# Side-chain substitutions in a minibinder against a RanBP2-type domain-containing protein

The site on this gammaproteobacterial RanBP2-type domain-containing protein is chemically mixed. Its helices place methionines and leucines among amides and charged groups, while nearby loops present aromatic rings. A binder has to cover the nonpolar surface without leaving the polar groups stranded. All structures and binding effects described here come from computation, and none has been measured in the laboratory.

Target sequence: MELVYTHENKMLVENAKNMLELAGIEPHMKNEFAQGAAGDLVPNETWPELWVLNEDFEKAQAVVKVLNEKMTGEDWTCASCHEANASTFEICWNCQTERVIK

Starting binder, a three-helix design of 76 residues: NHEEKEERRIAEMIFRMYERIKEELQKIKGLSERLRNFAKRQMKEFEKEIDDMSLEDLVRLYSDLQVKLSFVKEMQ

Modelled complex:
């Protein structure tokens, strides 16, 4: 197995785990209790980790790469409520009006 | 303070994003029970864990959830 994703915050790791599952990749989580379970952390292994089979590693890396990239597209302004939205949004986060692109 | 108000606003946005993802997952026929339970579990963990997240981590989670929503919508 190969390590493909880790973060200090469990919420981010759980989200990445689901992304892998949606892509058809079986993730294996290690240290899932490291952040907050009873405060008992293993030295030098304090973060939850996602591991995949070696055969899935390259595909899994591609999936998580999207999570590690900066959003580089231009923000768009909602026509309805004028709230700024990240380039990856298809609907406005504030009012759920669909993006008008062109 | 100002930082605390921003954290609450971002937490509310994250909550709405989890609800939206749950709705989209429910539309996909043949989706495994494991994946349907993921959205329910994430909302439960959101309610319990959000107070421990820094503003930086909240912003990161919000961005990641937007990517996930797009990915789920492509599955339809």
């Amino acid at each position: 197995m190969e390590l493909v994703y880790t973060h200090e915050n469990k919420m981010l790791v759980e989200n990445a785990k689901n992304m892998l599952e949606l892509a058809g990749i079986e993730p294996h989580m290690k240290n899932e209790f490291a952040q907050g379970a009873a405060g008992d952390l293993v030295p030098n292994e304090t973060w939850p980790e996602l591991w995949v089979l070696n055969e899935d590693f390259e595909k899994a890396q591609a999936v998580v790469k999207v999570l590690n990239e900066k959003m580089t597209g231009e923000d768009w302004t909602c026509a309805s409520c004028h709230e700024a939205n990240a380039s990856t949004f298809e609907i406005c986060w504030n009012c759920q009006t669909e993006r008008v692109i062109k | 303070n100002h930082e605390e108000k921003e954290e609450r606003r971002i937490a509310e946005m994250i909550f709405r994003m989890y609800e939206r993802i749950k709705e989209e997952l429910q539309k996909i026929k043949g989706l495994s029970e494991r994946l349907r339970n993921f959205a329910k579990r994430q909302m439960k963990e959101f309610e319990k864990e959000i107070d421990d997240m820094s503003l930086e981590d909240l912003v990161r989670l919000y961005s990641d959830l937007q990517v996930k929503l797009s990915f789920v919508k492509e599955m339809q």

Every mutation is in the binder. Each mutant is built on the template, the best design up to that point, and compared with it.

## 1. M13F/Y62W

M13F/Y62W is predicted to be strongly deleterious. In the template, binder Y62 on helix 3 rests against target F89 and W93, and binder M13 on helix 1 grazes W93. Enlarging both side chains may crowd this aromatic patch, but the mutant cannot be placed reliably, so its contacts are unknown. The starting design remains the template.

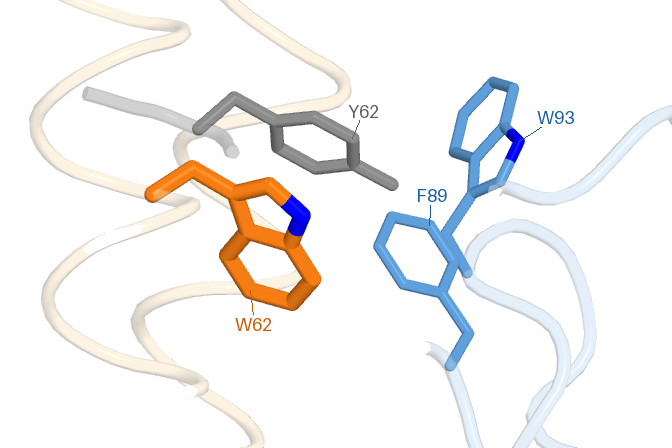
Y62W near target F89 and W93, with the mutant laid onto the template's pose (old side chain gray, new one orange, target residues blue). The close-ups each come from a single predicted structure, whose polar contacts are dashed; a bond that most other predictions lack is treated as absent in the text.

## 2. Y62I/V72Y

With Y62I/V72Y, computed binding goes down, and the pair is dropped. Isoleucine removes the binder ring that meets target F89 and W93, while tyrosine adds bulk where binder V72 only brushes target L22. The binding geometry is again uncertain. Both mutants lacking Y62 suggest that tyrosine suits the position, although each carries a second change.

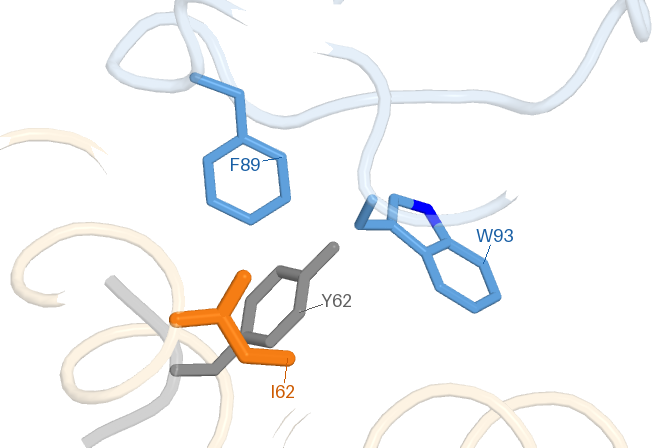
Y62I beside target F89 and W93.

## 3. K68Y

K68Y is predicted to be highly beneficial and becomes the template. Binder K68, on helix 3, hydrogen-bonds to target N15 and lies against M19. The tyrosine instead hydrogen-bonds to target N18 and contacts N18, M19 and L22. A broad, flat group with polar character plausibly covers this mixed surface better than a slender lysine. Helix 1 also gains contacts, including a salt bridge from binder R20 to target E98, so the benefit may not be purely local.

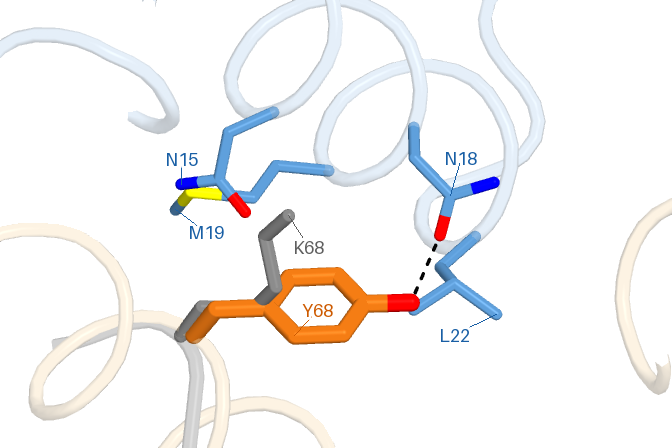
K68Y with target N15, N18, M19 and L22.

## 4. M53F/Y68K

The modelled interaction gets weaker with M53F/Y68K. In the binder loop, phenylalanine makes fuller contact with target N9 and M11 than methionine does. The restored lysine hydrogen-bonds to target N15 and N18 but does not reach L22, and the helix 1 contacts gained in mutant 3 disappear. The reversion probably contributes to the decline, leaving the value of F53 unresolved. Neither mutation is kept.

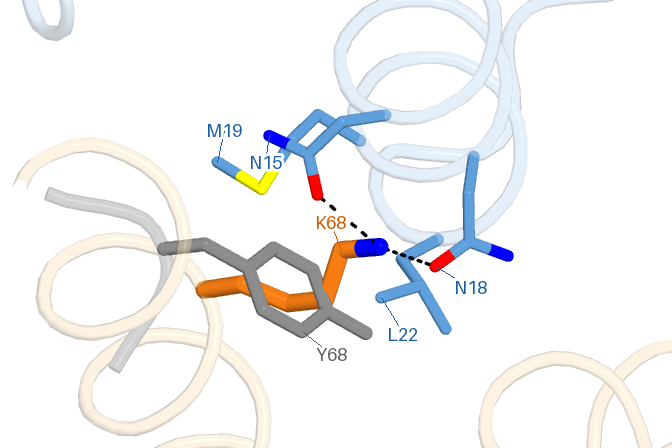
Y68K with target N15, N18, M19 and L22.

## 5. F38A/Q42L

F38A/Q42L is predicted to be advantageous, and both mutations enter the template. On helix 2, alanine gives up most of the phenylalanine's contact with target N18. One turn along, leucine settles against target E14 and N18, whereas glutamine only skims M11 and E14. Moving nonpolar bulk along the helix may improve the fit, though the two effects cannot be separated. The gain comes despite binder Y68 losing contact with target L22.

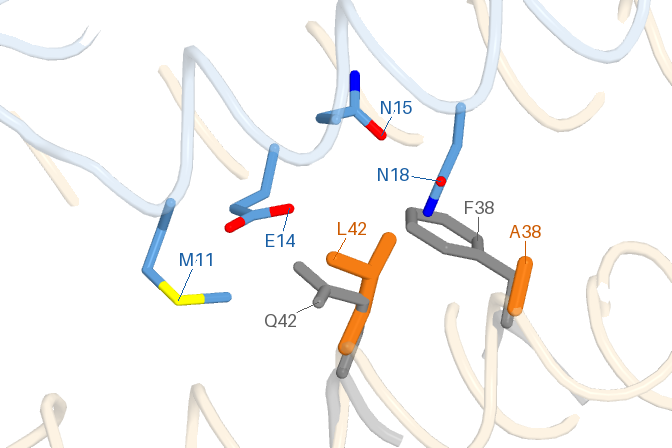
Q42L and F38A with target M11, E14, N15 and N18.

## 6. D64N

D64N is inferior by the score and is discarded. Aspartate and asparagine both lie against target L67 from helix 3, so the contacts do not explain the difference. Because the two side chains are nearly the same shape, the negative charge or its hydrogen-bonding pattern may matter here.

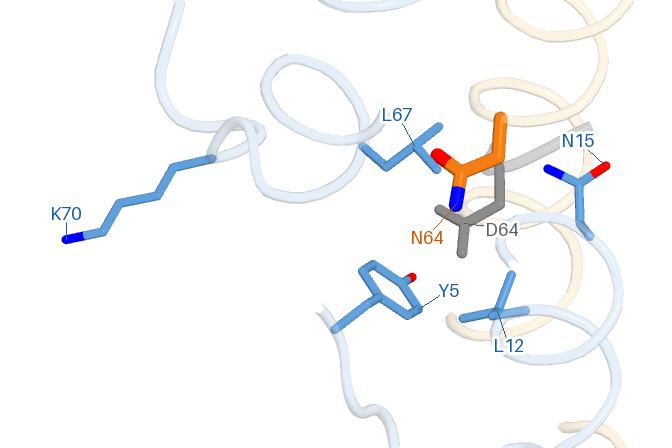
D64N among target Y5, L12, N15, L67 and K70.

## 7. D52N

D52N is predicted to be neutral, so the template stands. Binder D52, at the end of helix 2, has no persistent partner, and asparagine only grazes target N9. The same chemical swap that is costly at binder position 64 appears to matter little at this peripheral site.

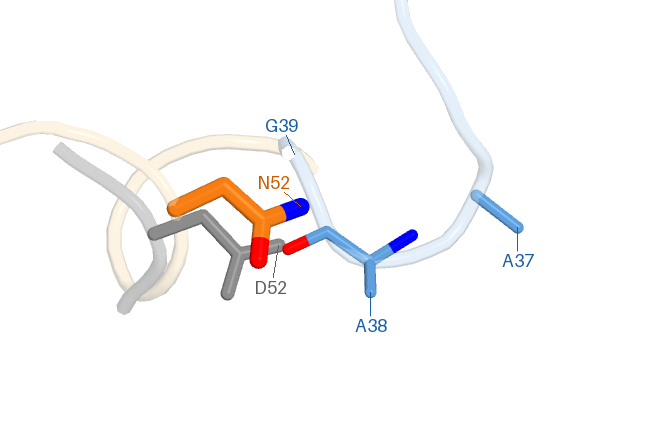
D52N near target A37, A38 and G39.

## 8. V67T

Computed binding is essentially unchanged by V67T, which is not adopted. Threonine retains the valine's contacts from helix 3 to target M19, V66 and L67. Both side chains are small and β-branched, suggesting that this patch accepts a hydroxyl when the shape is preserved.

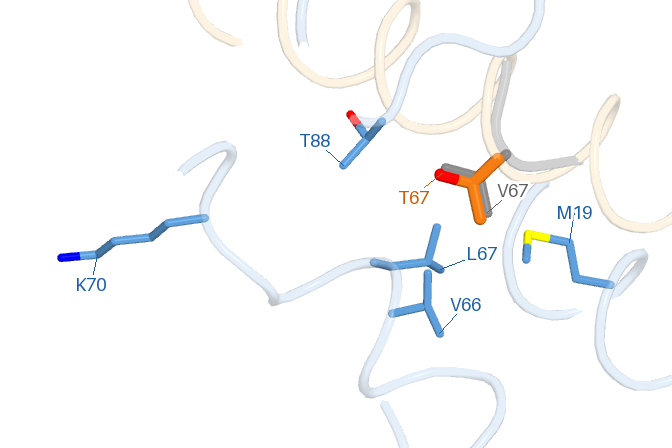
V67T with target M19, V66, L67, K70 and T88.

## 9. L42K/V67W

L42K/V67W is predicted to be severely damaging and is rejected. Lysine loses the leucine's packing against target E14 and keeps only a marginal contact with N18. Tryptophan meets the same target residues as valine, with far more volume to accommodate. Binder E45 also loses its salt bridge to target K10, and binder D57 leaves target N9. The binder may be displaced, but either mutation could be responsible.

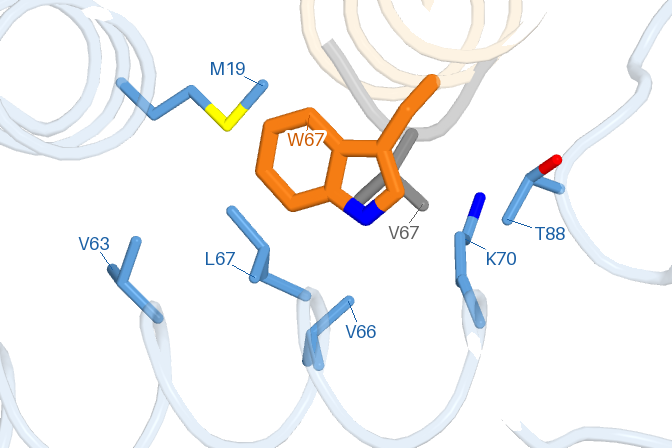
V67W with target M19, V63, V66, L67, K70 and T88.

## 10. E6K/L61F

The modelled interaction gets stronger with E6K/L61F, which becomes the template. Binder E6 has no steady partner, whereas lysine lies against target W93, an arrangement that could allow cation–π attraction. Nearby on helix 1, binder H2 and K5 gain hydrogen bonds to target E83 and N94, respectively, although binder R20 loses its salt bridge to target E98. On helix 3, phenylalanine keeps the leucine's contacts with target M11 and L12 and may fill that space more completely. Neither mutation can be credited alone.

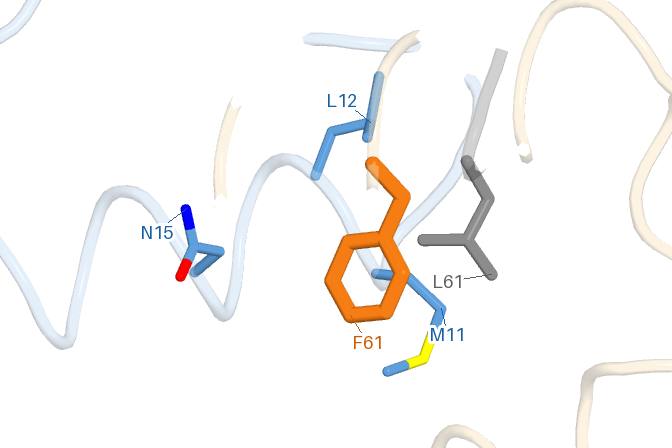
L61F with target M11, L12 and N15.

## 11. D57T

D57T is predicted to be tolerated without benefit, and aspartate stays. At the start of helix 3, threonine still touches target N9 but no longer hydrogen-bonds to it. It also removes a negative charge close to target E8. The lost bond and the relieved repulsion may roughly cancel.

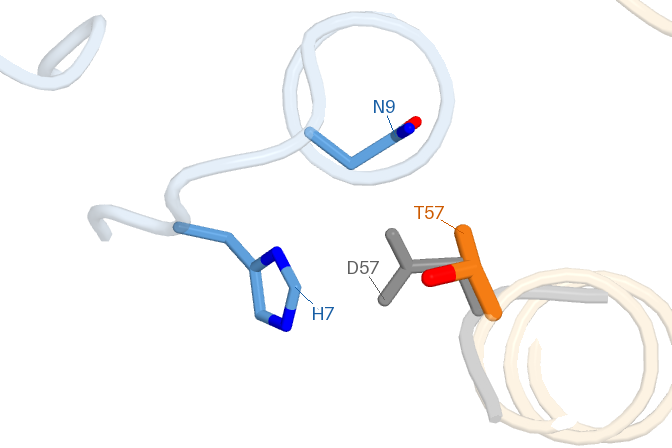
D57T near target H7 and N9.

## 12. Y68R/F71V

Y68R/F71V is about level with the template by the score and is not carried forward. Arginine gives up target L22 but keeps N18 and M19 and hydrogen-bonds to N15 and N18. Valine retains target M19 while losing V63. An aromatic ring is therefore not indispensable at binder position 68, at least alongside V71. Lysine makes similar contacts in mutant 4, so arginine's broad, planar head may be the relevant difference, though the backgrounds differ.

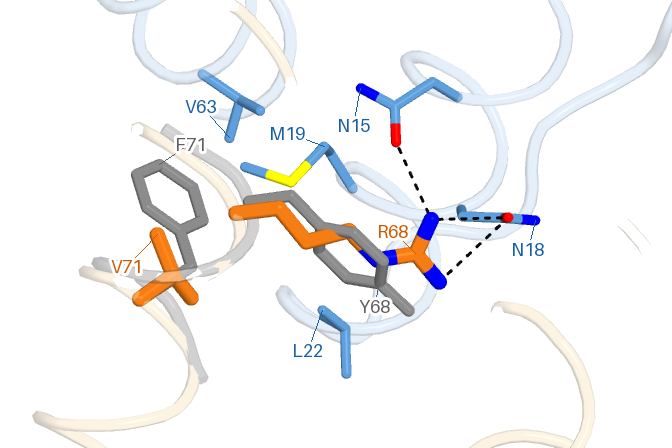
Y68R and F71V with target N15, N18, M19, L22 and V63.

## 13. K5V

K5V leaves computed binding about where it is, and the template is retained. The helix 1 lysine hydrogen-bonds to target N94, whereas valine only brushes W93. That bond appears to contribute little, perhaps because water competes effectively at the edge of the interface.

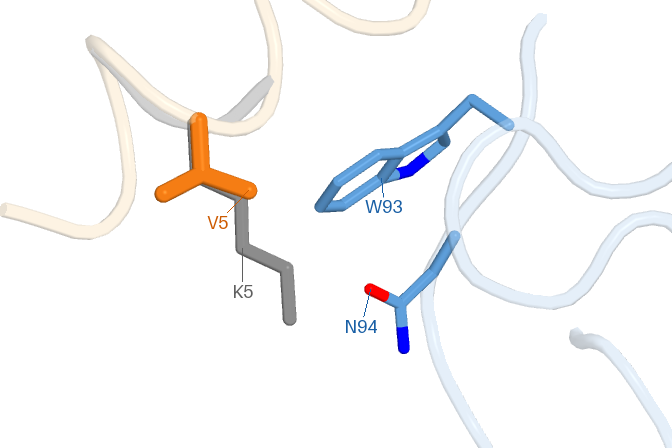
K5V beside target W93 and N94.

## 14. V59I/F61W

V59I/F61W is predicted to be deleterious and is set aside. On helix 3, isoleucine keeps the valine's contact with target F89, and tryptophan adds target N15 to M11 and L12. However, helix 2 loses the backbone hydrogen bond from binder A38 to target N18 and the salt bridge from binder E45 to target K10. The larger ring may push that helix away, although a contribution from I59 cannot be excluded.

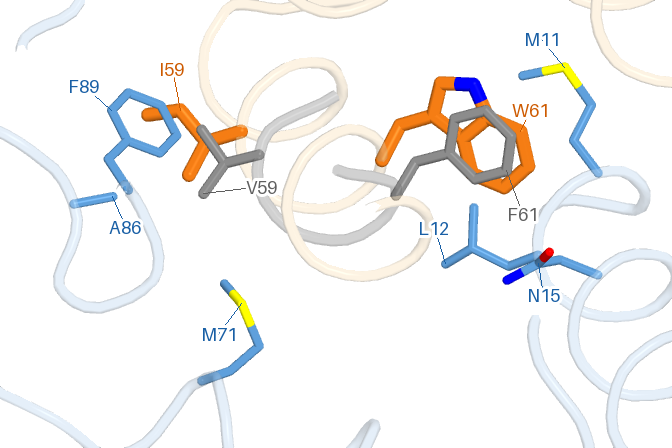
F61W and V59I with target M11, L12, N15, M71, A86 and F89.

## 15. D52N/S63A

D52N/S63A is predicted to be neutral, leaving the template unchanged. Asparagine loses the contact that binder D52 now makes with target G39. On helix 3, alanine gives up the serine's hydrogen bond to target T88 but still touches that residue and gains M71. The added nonpolar contact may offset the missing bond.

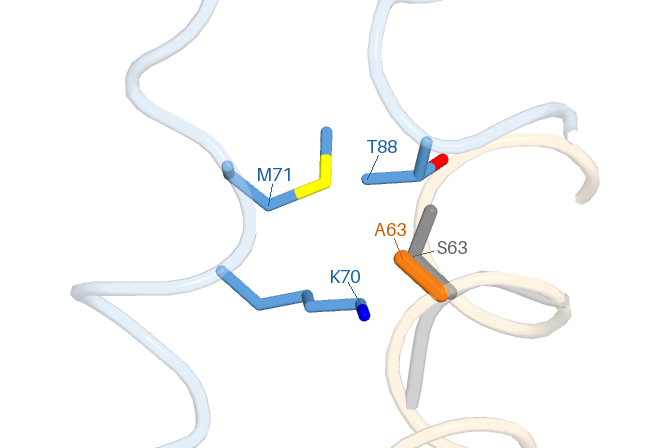
S63A with target K70, M71 and T88.

## 16. L42I/R60Y

Computed binding goes down sharply with L42I/R60Y, and neither mutation is kept. Binder R60 on helix 3 lies along target L12 and M71 and hydrogen-bonds to N68. Tyrosine retains L12 and gains K70, but loses the other interactions. Isoleucine loses the leucine's contact with target M11, and the helix 2 links to target N18 and K10 break as well. Reduced reach at position 60 and altered branching at position 42 are both plausible causes.

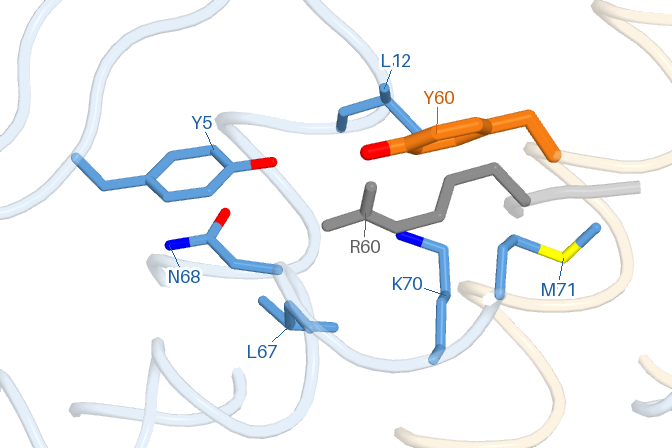
R60Y among target Y5, L12, L67, N68, K70 and M71.

## Best design and site preferences

The best design is mutant 10, which carries E6K/F38A/Q42L/L61F/K68Y. It is predicted to bind far better than the starting design, and its modelled interface is confident.

Final sequence: NHEEKKERRIAEMIFRMYERIKEELQKIKGLSERLRNAAKRLMKEFEKEIDDMSLEDLVRFYSDLQVYLSFVKEMQ

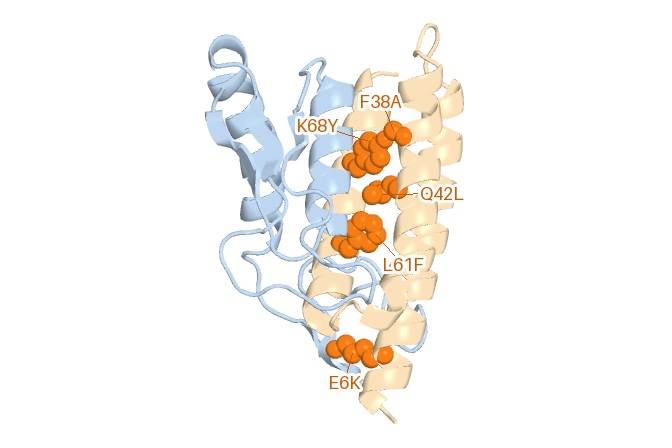
The final complex, with the target pale blue, the binder pale orange and the side chains that differ from the start shown as orange spheres.

The predictions favor well-fitted coverage of the target's helical face. Binder position 68 prefers tyrosine to lysine over target N18, M19 and L22, with arginine tolerated alongside V71. Binder A38 with L42 suits the stretch from target M11 to N18, and F61 covers M11 and L12. Position 67 accepts a small branched residue. At the target's F89/W93 patch, the favored binder keeps M13 and Y62 and adds K6. Much of this evidence comes from paired mutations.

Among the binder's polar residues, the predictions favor retaining D64, R60 and the E45 salt bridge to target K10, which is lost in several weaker mutants. Positions 5, 52, 57 and 63 tolerate the substitutions tried. The changes to avoid are D64N, reversion to K68 and, judging from double mutants, replacing L42, R60 or Y62, or forcing tryptophan into position 61 or 67.